# Side-chain swaps in a nanobody against a DUF6973 protein

The target was a DUF6973 domain-containing protein from Flavobacteriaceae.

Target sequence, possibly a single domain: MSVSNQHYGRSHYKNGPANAFRHAFWNYLIAKKCHLISKNKVRALIWSEKITDWHEEAFQNRELARKMDLHNNEVGRFIFLKYSSYAKNEVINILKQMTRASSKVDSNSNFANFKNKLVHIIDE

Starting nanobody, numbered sequentially along the chain: EVQLVESGGGLVQPGRSLTLSCAASGFTSDIYVMGWYRQAPGKQRELVAAIIFGFPSYADSVKGRFTISRDNAKNSIYLQMNSLRPEDTALYYCAAFDIESDRDYWGQGTQVTVSS

Here is the predicted structure of the unmutated complex.
Amino acid sequence: MSVSNQHYGRSHYKNGPANAFRHAFWNYLIAKKCHLISKNKVRALIWSEKITDWHEEAFQNRELARKMDLHNNEVGRFIFLKYSSYAKNEVINILKQMTRASSKVDSNSNFANFKNKLVHIIDE
Amino acid sequence: EVQLVESGGGLVQPGRSLTLSCAASGFTSDIYVMGWYRQAPGKQRELVAAIIFGFPSYADSVKGRFTISRDNAKNSIYLQMNSLRPEDTALYYCAAFDIESDRDYWGQGTQVTVSS
Repeated sequence: MSVSNQHYGRSHYKNGPANAFRHAFWNYLIAKKCHLISKNKVRALIWSEKITDWHEEAFQNRELARKMDLHNNEVGRFIFLKYSSYAKNEVINILKQMTRASSKVDSNSNFANFKNKLVHIIDE
Repeated sequence: EVQLVESGGGLVQPGRSLTLSCAASGFTSDIYVMGWYRQAPGKQRELVAAIIFGFPSYADSVKGRFTISRDNAKNSIYLQMNSLRPEDTALYYCAAFDIESDRDYWGQGTQVTVSS
């Protein structure tokens, strides 16, 4: 437990693949809750995007980290659309697989090349 | 009318704790997104902590030291601030975001000063 936590803590927490997982899964959960309230998938996407954009604008981040987080947030909304009928634990497993396949990006990267794929700044 | 009223600010020494409270009234619909912002002199206002459908999130600078919580029955949110540092000195605002109307609501702010 403690060795595993120390190993994953800092780099995964900030800008690594674990951060990409957390952003996508959080957005998936937000979109699901918005859908439960609105009963309309299009409205759920609009509401969830407003909430998570508000969150990203409110926290100060370097420009690259902001672009990464916004990208991974969008992937989470894509996962909501694609897997909205799946159980939460099934979605967690799908996102874990996508996290292992996450691509490293930098300030020169074209994020359009990673549509619907997770990205990160710092390798583990 | 909609009001957000903060309390609990003050002057404290480094390493001490404070609890901020925000009472919300006048809302005619459910509000799912609330949080605490702060603004230090000469700096931009920043979100410190938020609760979104019960999911807490935190600025990196406060993770592990601050805890946001919500009492839905009283329509109030709280910020427990532990291990306070001089850089936490700021005016702290309670905020709510109504996602349906795309409108922000703000309190007047409560001052927190951390100084020896």

All structures and binding effects here were predicted rather than measured, so they may be mistaken.

## Design 1: I52V

Shortening Ile52 in the binder's CDR2 to valine gave a design inferior to the start by the score. Neither version could be placed reliably on the target, so contacts offered no explanation.

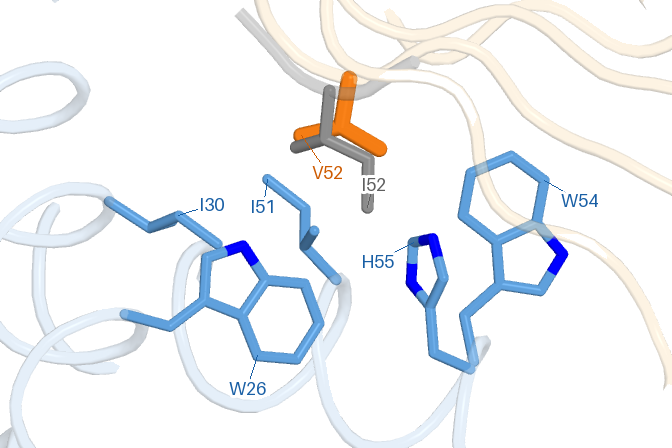
I52V near target Trp26, Ile51, Trp54 and His55, with the old side chain gray, the new one orange and target residues blue. In every panel, a dashed line is a polar contact in that particular model; the description keeps to bonds found in a majority of the models.

## Design 2: Y32T, F53Y, E100D

With one swap in each CDR, Y32T, F53Y and E100D, this design also scored as inferior to the start. Its placement remained uncertain, and no individual swap could be blamed.

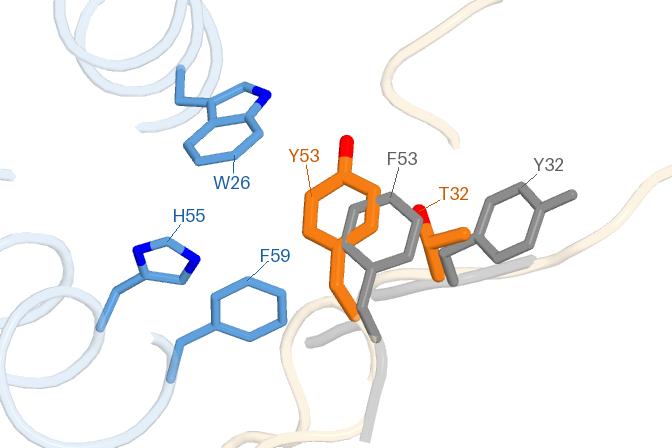
F53Y and Y32T with target Trp26, His55 and Phe59, the old binder overlaid on the new pose.

## Design 3: F55R

F55R, in CDR2, was inferior by the score, and the starting sequence stayed. A flexible, positively charged side chain replaced an aromatic ring, but without a dependable pose the cause was unclear.

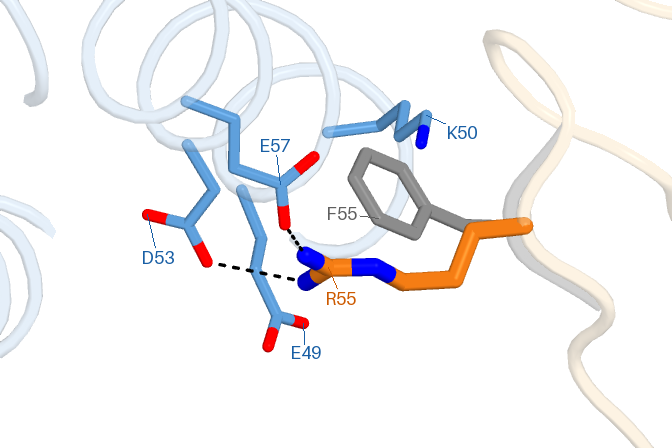
F55R with target Glu49, Lys50, Asp53 and Glu57, the old binder overlaid on the new pose.

## Design 4: F53L, F97Y, I99V

Combining F53L in CDR2 with F97Y and I99V in CDR3 made the nanobody far superior by the score, and all three swaps were kept.

A credible pose now emerged. Binder Leu53 lay against target Ile30 and Lys33, with a backbone hydrogen bond to the lysine. Binder Tyr97 rested on target Trp54, while binder Val99 met target Trp47, Lys50 and Ile51. These helical residues offered rings, branched hydrocarbons and the nonpolar stems of lysines, plausible partners for hydrophobic side chains. The old residues were hydrophobic too, so the gain may have come from shape.

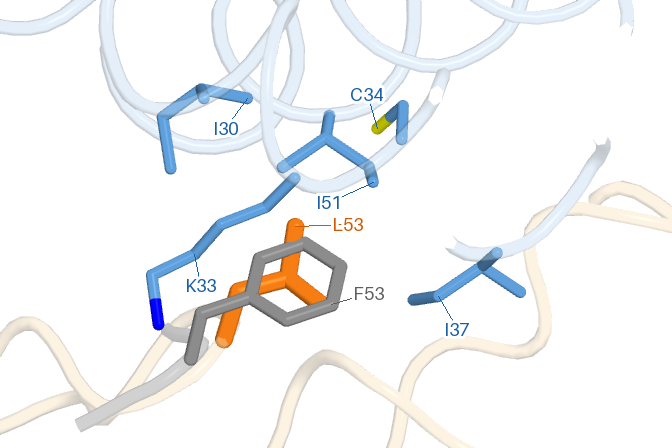
F53L beside target Ile30, Lys33, Cys34, Ile37 and Ile51.

## Design 5: A50L, L53E, Y58I

The CDR2 swaps A50L, L53E and Y58I scored as far inferior to the best design so far, and the pose became unreliable again. Previously, binder Ala50 had sat against target Trp54, binder Leu53 had covered target Ile30 and Lys33, and binder Tyr58 had only grazed target Phe59. Crowding the tryptophan or putting a charge beside the isoleucine could each have hurt.

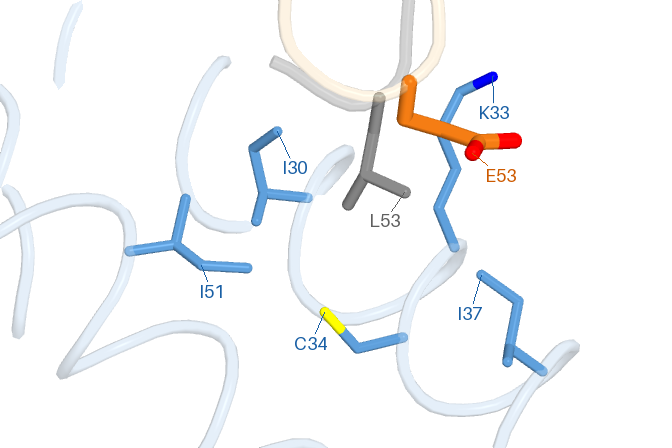
L53E with target Ile30, Lys33 and Ile37, the variant overlaid on the earlier design's pose.

## Design 6: D104N

By the score, D104N in CDR3 was superior, and it was carried forward. Both aspartate and asparagine hydrogen-bonded to target Trp54, so the contacts alone did not explain the gain. A neutral amide may have been cheaper to strip of water than a carboxylate beside this nonpolar surface.

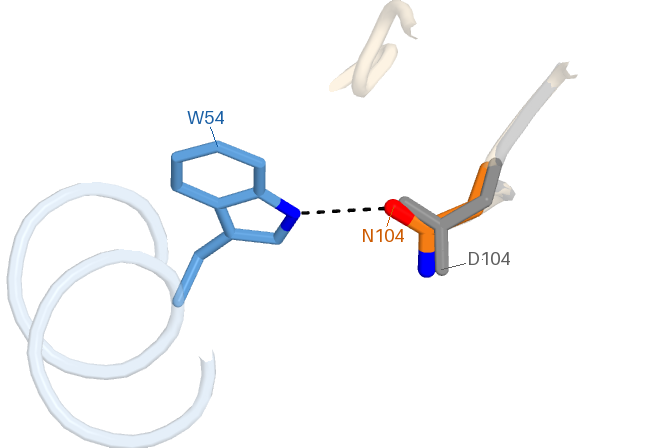
D104N next to target Trp54.

## Design 7: V99I

Restoring the original isoleucine with V99I proved inferior by the score. Either residue touched target Trp47, Lys50 and Ile51, but binder Phe55 now lost target Trp26, and binder Ser57 lost target Phe59. The extra carbon may have nudged CDR2 out of place. This reversal suggested that valine, which stayed, had contributed to the gain in design 4.

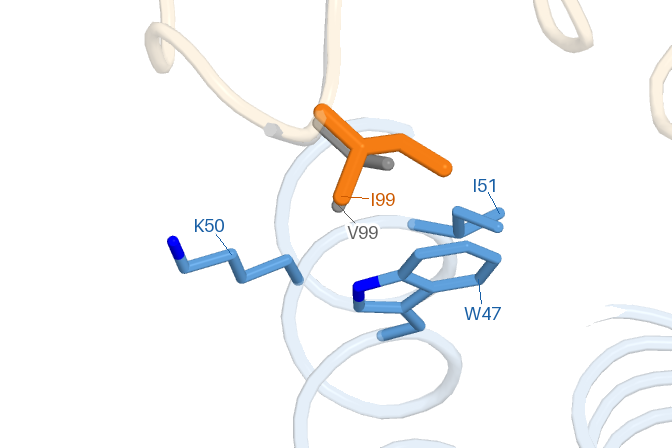
V99I among target Trp47, Lys50 and Ile51.

## Design 8: I52M, L53Y, S57I

Together, I52M, L53Y and S57I were far inferior by the score. Binder Met52 retained the isoleucine's target partners, Trp26, Ile51, Trp54 and His55. Binder Tyr53 reached target Ile37 and Ile51 but gave up Ile30 and the backbone hydrogen bond to Lys33. Binder Ile57 still touched target His55 and Phe59, without serine's hydrogen bond to the histidine.

In CDR1, Tyr32 also came away from target Ile37 and Trp47. The lost hydrogen bonds were a plausible cost, though the swaps were not tested separately.

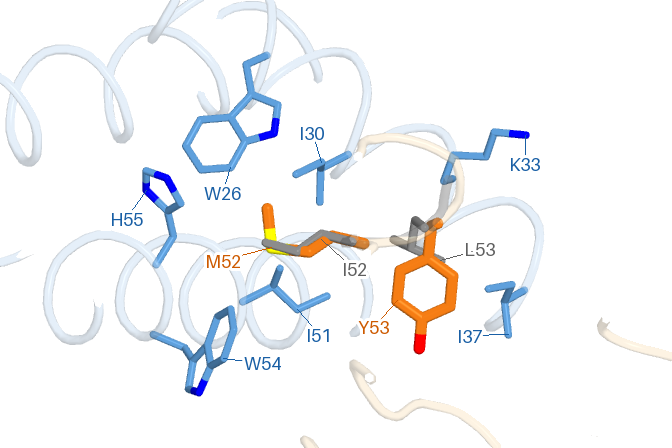
I52M and L53Y with target Trp26, Ile30, Lys33, Ile37, Ile51, Trp54 and His55.

## Design 9: F55Y, Y58W, V99W

Enlarging three side chains through F55Y, Y58W and V99W produced an inferior score. Binder Tyr55 kept target Leu29, Ile30 and Lys33 but lost Trp26. Binder Trp99 had the same partners as valine, and binder Trp58 still hardly reached target Phe59. Elsewhere, the losses included the contact between framework Leu47 and target Trp54, so the added bulk may have disturbed the fit.

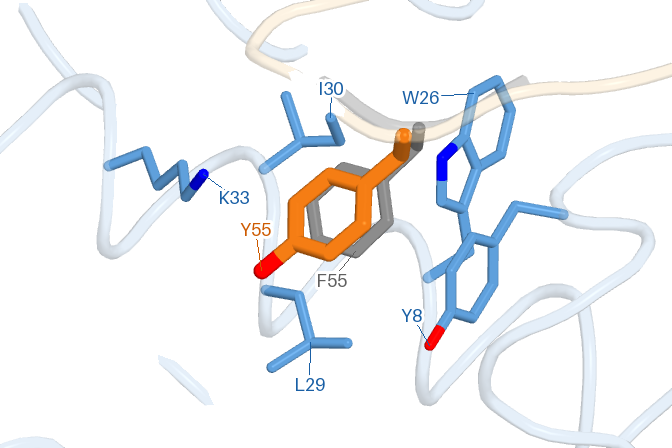
F55Y near target Trp26, Leu29, Ile30 and Lys33.

## Design 10: Y32M, P56T, A59L

The design carrying Y32M, P56T and A59L was superior by the score and became the best design so far. In CDR1, Met32 preserved the tyrosine's contacts with target Ile37 and Trp47 and added Ile51, perhaps because a flexible chain settled between them more easily than a ring. Binder Tyr97 gained target Lys50, and binder Glu100 formed a hydrogen bond to target Trp47.

Before and after, binder position 56 had no lasting target contact and position 59 only brushed target Phe59. Indirect effects from those swaps remained possible, so methionine could not take sole credit.

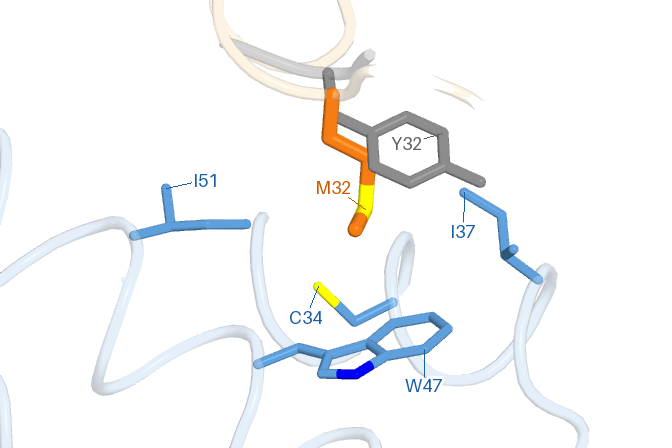
Y32M with target Cys34, Ile37, Trp47 and Ile51.

## Design 11: V33I

V33I in CDR1 left the score essentially level and was not adopted. Both side chains lay against target Ile51 and Trp54. Binder Met32 lost its packing, while binder Ile31 gained target Trp47 and binder Glu100 gained a backbone hydrogen bond to target Lys50. These changes may have cancelled out.

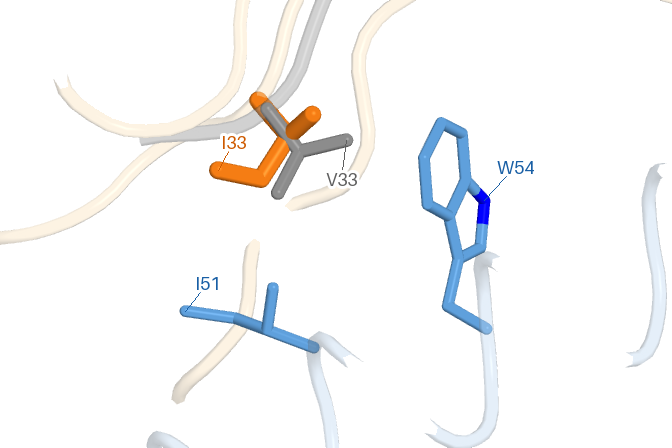
V33I beside target Ile51 and Trp54.

## Design 12: Y97L

Removing a CDR3 ring with Y97L made the design inferior by the score. Leucine still reached target Trp54 but no longer Lys50, which binder Asp102 touched instead. Binder Phe55 and Ser57 also lost target Trp26 and Phe59, respectively. A broad aromatic face probably filled this space better.

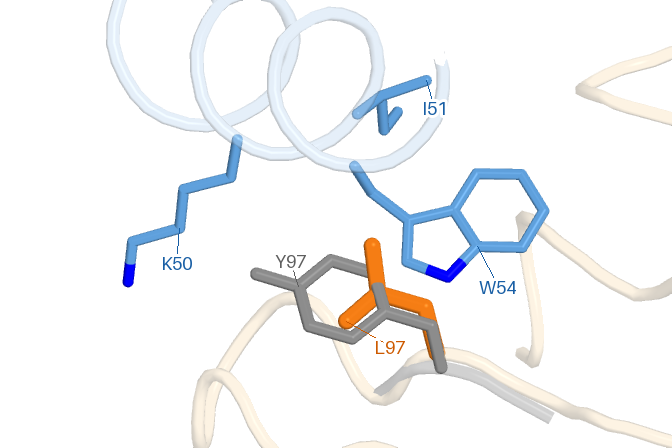
Y97L with target Lys50, Ile51 and Trp54.

## Design 13: Y97W

A larger ring at the same position, Y97W, scored about even with the best design so far, so tyrosine stayed. Tryptophan held target Lys50 and Trp54 and added Ile51. That gain was perhaps offset elsewhere: target Trp54 lost its contact with binder Tyr37 and its hydrogen bond to binder Asn104, and binder Ile52 left target His55.

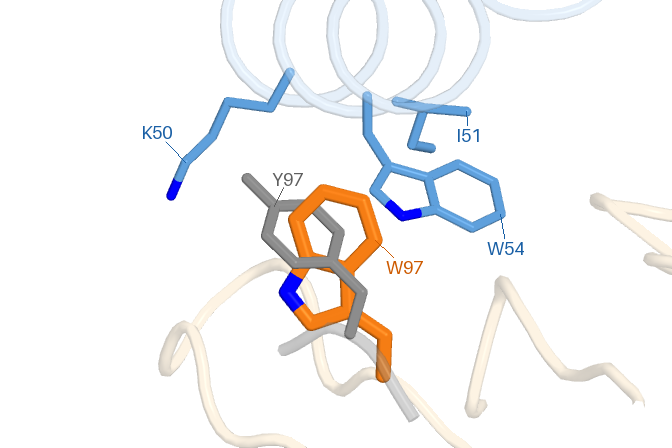
Y97W with target Lys50, Ile51 and Trp54.

## Design 14: I52W, F55Y, Y58L

The score rated I52W, F55Y and Y58L together as far inferior. Binder Trp52 gained target Trp26 but lost Trp54, and binder Tyr55 lost target Trp26 and Leu29. Binder position 58 remained marginal. The whole nanobody shifted, and its Met32 came off the target, suggesting that tryptophan may have been too large for the isoleucine's central spot.

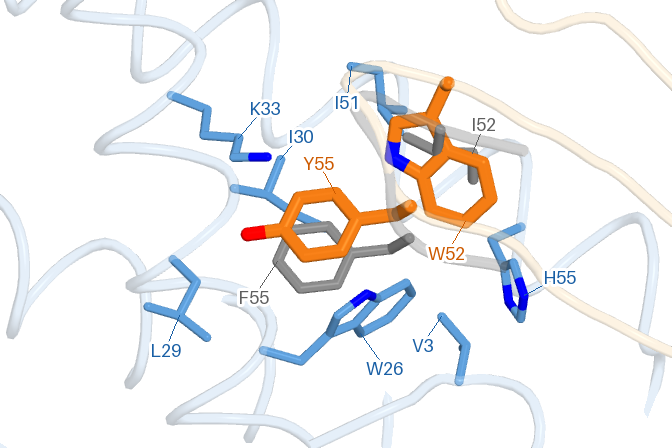
I52W and F55Y near target Trp26, Leu29, Ile30, Lys33, Ile51 and His55.

## Design 15: D102G

D102G made little difference to the score and was not kept. Neither residue at this CDR3 position contacted the target steadily, which fitted the outcome. Elsewhere, binder Leu59 replaced Ser57 against target Phe59, and binder Tyr97 lost target Lys50.

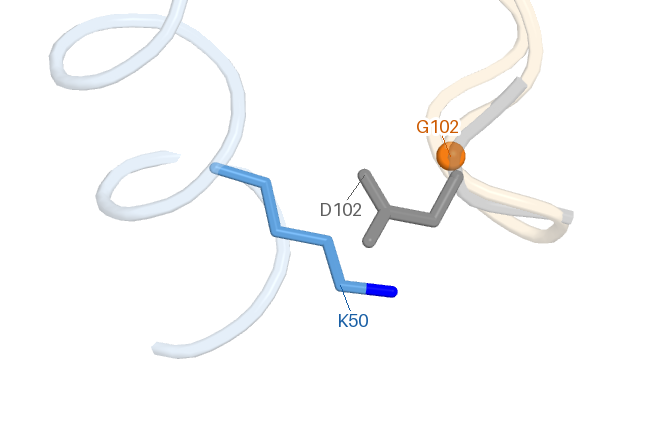
D102G with target Lys50.

## Design 16: M32W, E100F, N104M

With M32W, E100F and N104M, the nanobody was inferior by the score. Binder Trp32 added target Cys34 to methionine's partners. Binder Phe100 and Met104 touched target Trp47 and Trp54, respectively, but the hydrogen bonds to both were gone. Binder Leu53 also lost target Ile30. Tryptophan has a ring NH as well as a greasy face, so these target residues may have been better served by polar neighbours.

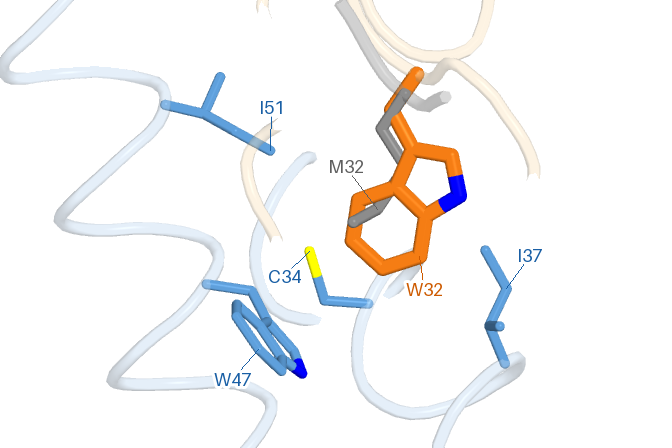
M32W among target Cys34, Ile37, Trp47 and Ile51.

## Design 17: L53Q, Y58K, E100I

L53Q, Y58K and E100I yielded a far inferior score. Binder Gln53 stayed against target Ile30 and Lys33 without the backbone hydrogen bond, and binder Ile100 touched target Trp47 without glutamate's hydrogen bond. Binder Lys58, like tyrosine, only skimmed target Phe59. The pose moved, separating binder Met32 from target Ile37 and Trp47. Both the missing bonds and the shift may have contributed.

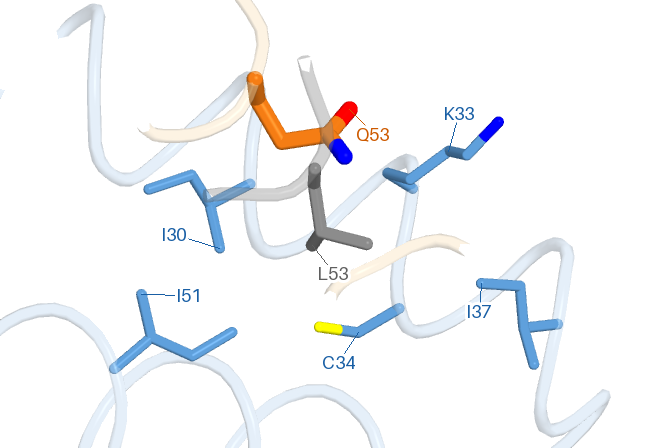
L53Q beside target Ile30, Lys33, Cys34, Ile37 and Ile51.

## What the predictions favored

The best overall was design 10, which had a confidently predicted interface and was far superior to the start by the score. It carried Y32M, F53L, P56T, A59L, F97Y, I99V and D104N.

Final sequence: EVQLVESGGGLVQPGRSLTLSCAASGFTSDIMVMGWYRQAPGKQRELVAAIILGFTSYLDSVKGRFTISRDNAKNSIYLQMNSLRPEDTALYYCAAYDVESDRNYWGQGTQVTVSS

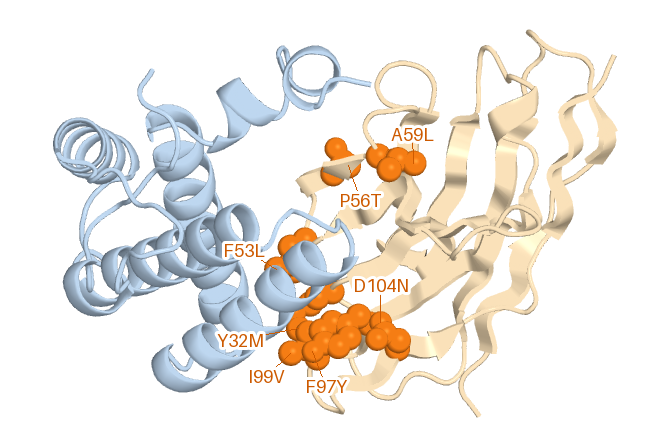
The final complex, with the target pale blue, the binder pale orange and side chains that differ from the start as orange spheres.

The predictions favored closely fitted hydrophobic cover over the target's helices. Target Trp54 was central, surrounded by binder Val33, Ala50, Ile52 and Tyr97 and framework Tyr37 and Leu47. Binder Leu53 and Phe55 covered the patch around target Ile30 and Lys33, while binder Met32 and Val99 flanked target Trp47. Single swaps supported an aromatic ring at binder position 97, compact valine at 99 and neutral asparagine at 104.

The favored interface also had hydrogen bonds from binder Leu53 (a backbone bond), Ser57, Glu100 and Asn104 to target Lys33, His55, Trp47 and Trp54, respectively. The predictions argued against making binder positions 57, 100 and 104 nonpolar, putting polar side chains at 53, or adding bulk at 50, 52, 55 and 99. Most of those cautions came from combined swaps, so they were less certain for any one position.